Engineer: What surface does this nanobody cover on its target, a bacterial PhnB-like domain-containing protein?

The target sequence: MTVRITPHLAFNGTCRDAFAFYAEVLGGEITLMMTHGESPMTDQFPPEWADAVLHATLTLDRGEISGADAPPEIYAKPAGTTVTLTFDDRDEAERVFTALAKGGSIYLDFAETFWSKGFGMCTDRYDQHWMINTVGEM

The starting nanobody: QVQLQESGGGLVQPGGSLRLSCAASGSIASSDPVGWYRQAPGKQREPVAISDIEGITRYAEPVKGRFTISRDNAQNKVYLQMNSLKPEDTAVYYCWLYLIAGIGLSWGQGTQVTVSS

Analyst: A largely hydrophobic patch of strands and loops. The target's strands supply T86, Y107, L108, F119, M121 and N133, and its loops supply F114, W115, G136 and M138. Numbering is sequential along each chain, rather than by an antibody scheme. Every structure and binding effect here is computed, not measured.

Engineer: Each candidate is compared with the parent, the best design so far. The binder's R58 hydrogen-bonds to the backbone of target W115 and G136, while its I103 rests on Y107 and L108, and its L105 on F114. Would you expect R58H/I103M/L105V to destabilise the complex?

Analyst: Yes, it is likely destabilised, and the parent stays. The binder cannot be placed reliably, so neither new contacts nor a single culprit can be identified.

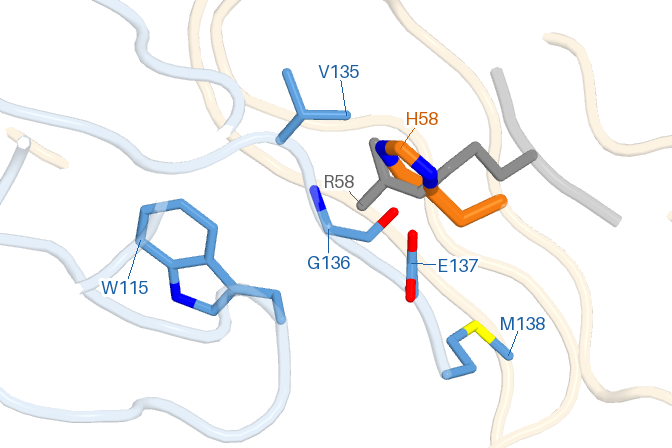
R58H beside target W115 and V135 to M138, with the old side chain gray, the new one orange and target residues blue. Here and below, any dashes link polar atoms that lie close in one sampled model; the text follows the consensus of the predictions, so the two can differ.

Engineer: Y98, in CDR3, only grazes the target's L108 and W115. With Y98F, is binding tightened or loosened?

Analyst: Tightened, by the look of the prediction, making this the parent. F98 settles against L108, although a backbone hydrogen bond from binder A101 to target Y107 disappears. Shedding the hydroxyl probably suits these nonpolar surroundings.

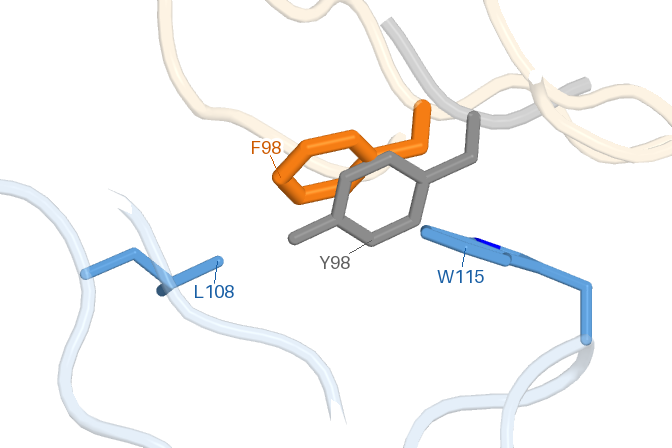
Y98F with target L108 and W115.

Engineer: In CDR2, I50 contacts the target's W115 and M138, and R58 now lies against G136 and M138. CDR3's G102 has no lasting contact. Tell me whether I50F/R58K/G102S affects binding.

Analyst: It seems to: predicted binding improves, and all three carry forward. F50 additionally reaches target G136, K58 hydrogen-bonds to that residue's backbone while touching M138, and S102 stays unengaged. Better coverage of this loop may explain the gain, but the substitutions cannot be credited separately.

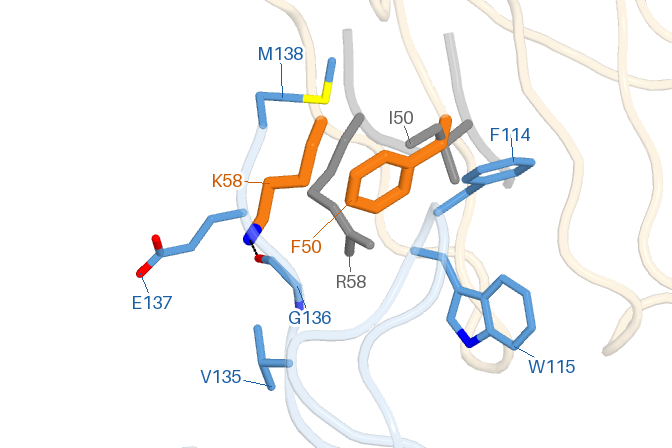
I50F and R58K with target F114, W115 and V135 to M138.

Engineer: CDR3's W96 sits against the target's F114 and W115. Evaluate the effect of W96I on affinity.

Analyst: Predicted affinity increases, so this becomes the parent. I96 keeps only F114, but the binder's P33, F50 and F98 now reach that ring too, while its W107 lets go. The smaller side chain plausibly makes room for F114 to nestle among them.

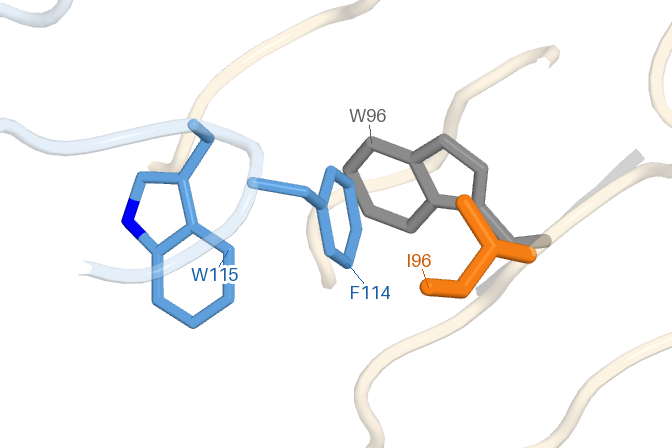
W96I with target F114 and W115.

Engineer: P33, in CDR1, touches both of those target aromatics. Does the P33M variant show enhanced affinity over the parent?

Analyst: No, predicted affinity is diminished, and it is dropped. M33 touches the same pair, so the contacts don't explain the loss. Proline's compact, rigid ring may help shape the loop.

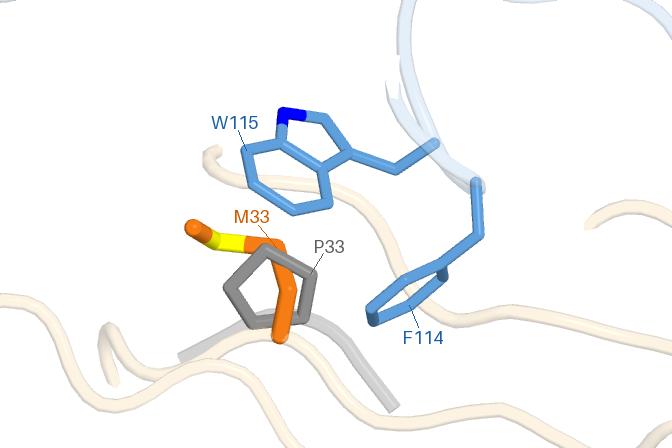
P33M with target F114 and W115.

Engineer: CDR2's Y59 just brushes the target's M138. Does Y59R make this a better binder?

Analyst: No, it is predicted to be about the same, so the parent stands. R59 is equally peripheral, which probably explains why the added charge matters little.

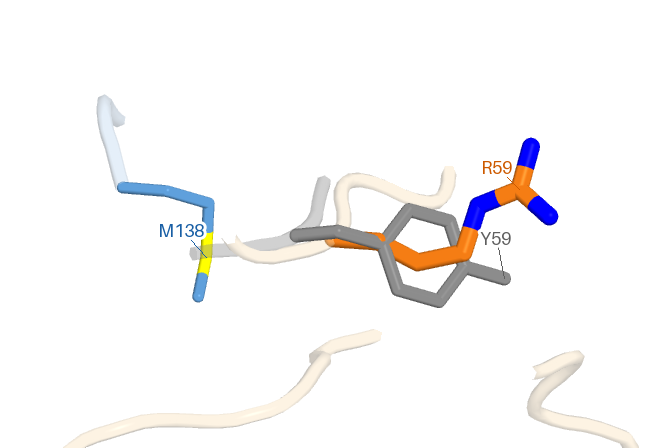
Y59R with target M138.

Engineer: The binder's P33, F50 and I96 all meet target F114. P33 and F50 also touch W115, and F50 extends to G136 and M138. Would you expect P33M/F50Q/I96V to destabilise the complex?

Analyst: Yes, likely by a large margin, and it is rejected. M33 and V96 keep their partners, but Q50 loses F114 and G136, and binder E54 no longer nestles against target T86. P33M is already unfavorable alone, and a polar glutamine and shorter valine may further weaken the hydrophobic cluster.

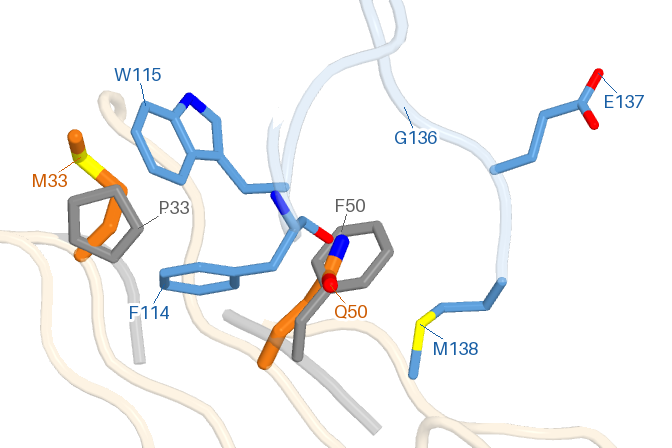
F50Q and P33M with target F114, W115 and G136 to M138.

Engineer: The binder's F98 now lies among target L108, F114 and W115. With F98R, is binding tightened or loosened?

Analyst: Greatly loosened, going by the prediction, so F98 stays. No dependable bound arrangement emerges. Burying a charge among those nonpolar side chains would presumably be costly.

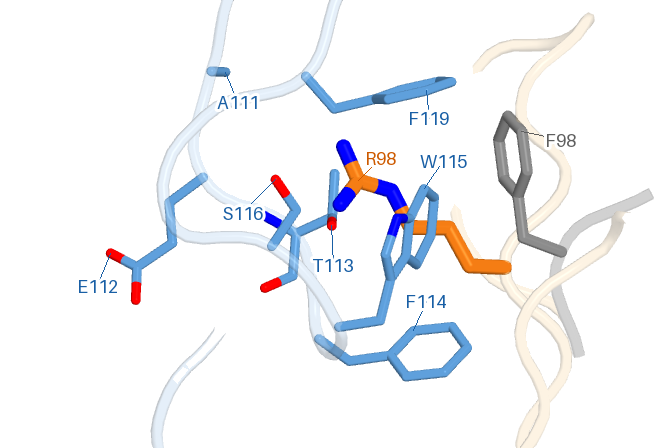
F98R laid onto the parent's pose, with target A111 to S116 and F119.

Engineer: CDR1's G35 skims target F114, F50 spans F114, W115, G136 and M138, and Y59 brushes M138. Tell me whether G35D/F50V/Y59R affects binding.

Analyst: It seems to: predicted binding weakens sharply, and the parent stays. D35 presses against F114, which the binder's framework Y37 loses. V50 gives up G136, and R59 remains marginal. Since Y59R alone is neutral, suspicion falls on the carboxylate beside an aromatic ring, the smaller valine, or both.

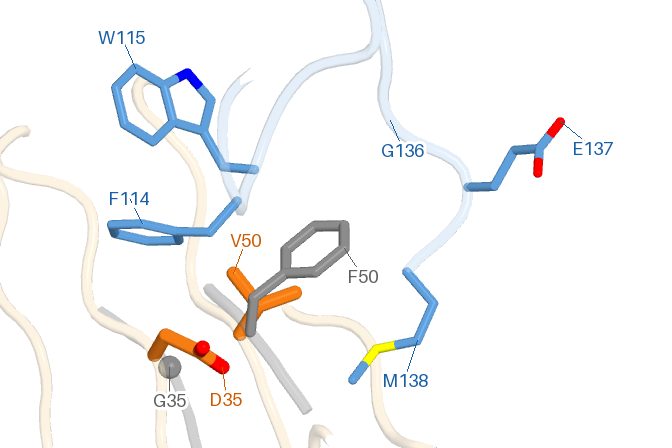
F50V and G35D with target F114, W115 and G136 to M138.

Engineer: CDR2's I53 rests on the target's F119 and N133. Evaluate the effect of I53S on affinity.

Analyst: Predicted affinity decreases steeply, so I53 is kept. The variant's placement is too uncertain to read contacts from. A small, polar serine probably cannot replace isoleucine's hydrophobic cover over these strands.

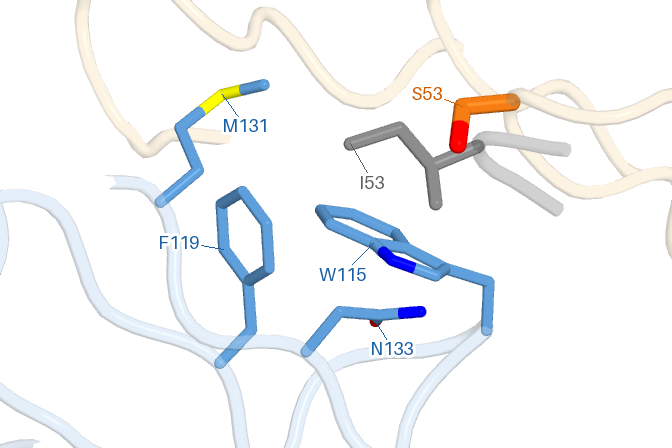
I53S laid onto the parent's pose, with target W115, F119, M131 and N133.

Engineer: CDR2's E54 touches and hydrogen-bonds to target T86. F50 covers F114, W115, G136 and M138, and F98 covers L108, F114 and W115. Does F50I/E54G/F98L show enhanced affinity over the parent?

Analyst: No, it is predicted to be much diminished, and is set aside. I50 loses G136, G54 has no stable partner, and L98 retains only W115. Binder I100 gains target F119 and M121, and the A101 bond to Y107 returns, but apparently these cannot offset the losses.

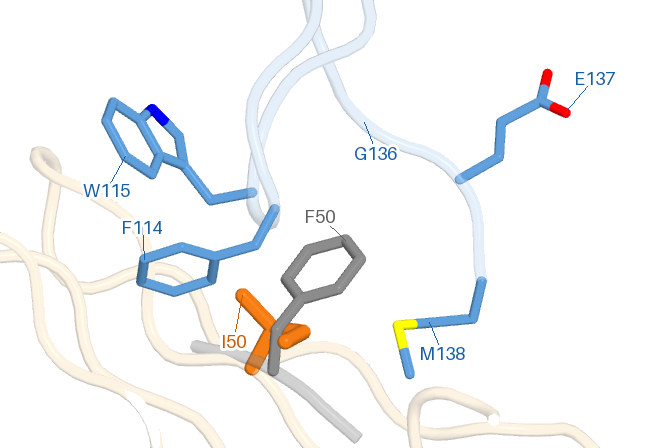
F50I with target F114, W115 and G136 to M138.

Engineer: Take E54 alone, with its contact and hydrogen bond to target T86. Does E54Y make this a better binder?

Analyst: No, the prediction is essentially no different, and E54 remains. Y54 preserves both interactions, though binder I53 slips off target F119. Reaching T86 with a hydrogen-bonding group may matter more than charge.

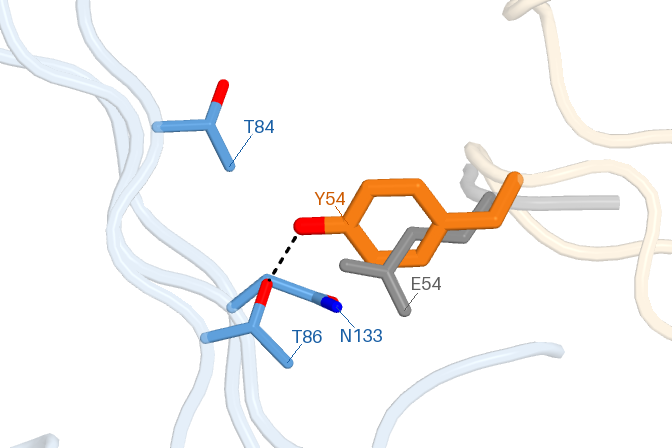
E54Y with target T84, T86 and N133.

Engineer: CDR1's V34 scarcely meets target F114, CDR3's L99 has no persistent contact, and F50 spans F114, W115, G136 and M138. Would you expect V34A/F50I/L99N to destabilise the complex?

Analyst: No, stability likely stays about the same, and the parent is retained. A34 and N99 remain marginal, I50 loses G136, and binder F98 gains target M121. Isoleucine thus looks acceptable at 50 in this company, suggesting that the steep fall with F50I/E54G/F98L owes more to the other two substitutions.

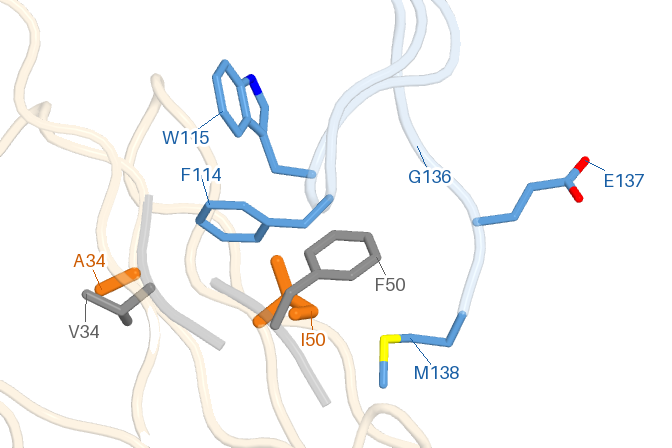
F50I and V34A with target F114, W115 and G136 to M138.

Engineer: The binder's G35 makes only glancing contact with target F114. With G35I, is binding tightened or loosened?

Analyst: Loosened, by the look of the prediction, so glycine stays. I35 reaches F114, but the binder's Y37 and I96 both lose it. Aspartate here also accompanies the loss of Y37's contact, so a side chain probably intrudes on the space F114 needs.

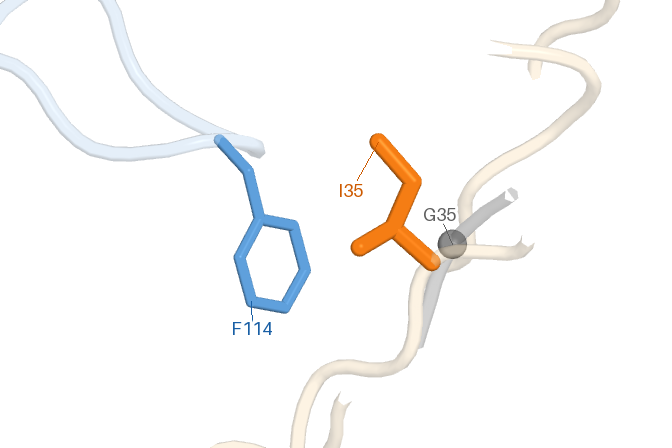
G35I with target F114.

Engineer: Y59 sits at the fringe of target M138. Tell me whether Y59F affects binding.

Analyst: It doesn't appear to in the prediction, and the parent is unchanged. F59 is just as lightly engaged. Like arginine, it suggests this position contributes little.

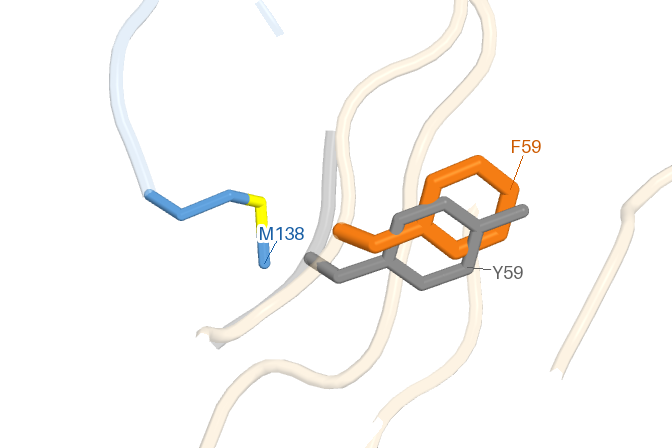
Y59F with target M138.

Engineer: CDR2's D52 lies against the target's W115. Evaluate the effect of D52N on affinity.

Analyst: Predicted affinity decreases greatly, so D52 is kept. No trustworthy placement is found, and the old contact doesn't explain such sensitivity to a similarly sized residue. The carboxylate might help hold CDR2 in shape.

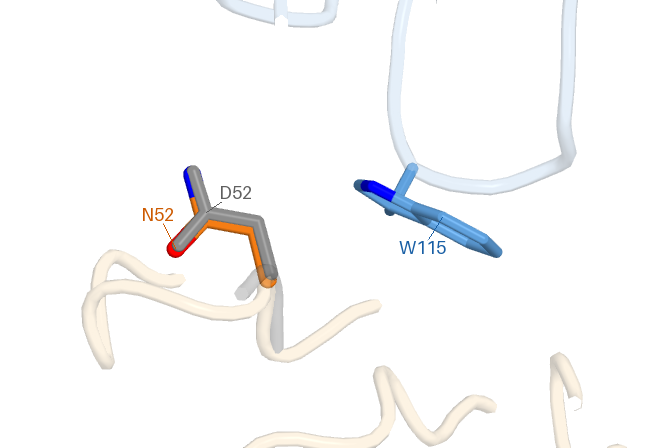
D52N laid onto the parent's pose, with target W115.

Engineer: Which design comes out best overall?

Analyst: The one carrying I50F/R58K/W96I/Y98F/G102S. It is predicted to bind far better than the start, with a confidently modelled interface.

Its sequence: QVQLQESGGGLVQPGGSLRLSCAASGSIASSDPVGWYRQAPGKQREPVAFSDIEGITKYAEPVKGRFTISRDNAQNKVYLQMNSLKPEDTAVYYCILFLIASIGLSWGQGTQVTVSS

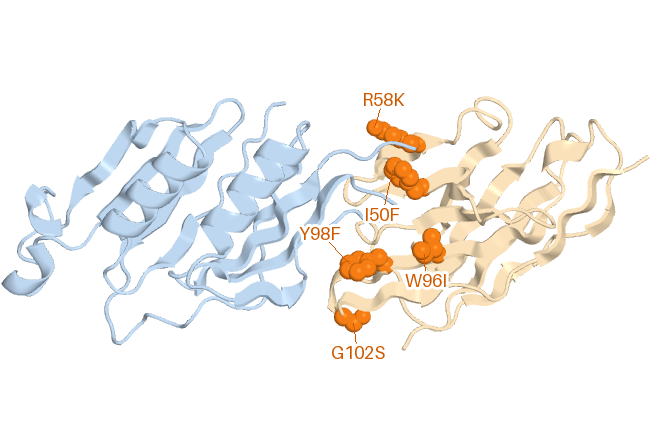
The whole final complex, with the target pale blue, the binder pale orange and side chains that differ from the start as orange spheres.

Engineer: So what does this target want from a binder?

Analyst: The predictions favor a roomy hydrophobic cradle for target F114 and W115. The binder builds it from P33, Y37, F50, I96, F98 and L105, with G35 leaving space. Isoleucine is preferred to tryptophan at 96, and phenylalanine to tyrosine at 98, while 50 appears to accept phenylalanine or isoleucine.

Around that center, they favor aspartate at binder position 52, hydrophobic I53 over target F119 and N133, and glutamate or tyrosine at 54 to hydrogen-bond with T86. Binder K58 bonds to the target's G136 backbone, P47 meets M138, I100 covers M131, and I103 covers Y107, L108 and M121, though none is tested alone. Binder position 59 looks permissive.

The predictions argue against bulk at 35, methionine at 33, arginine at 98, serine at 53 and even the conservative asparagine at 52.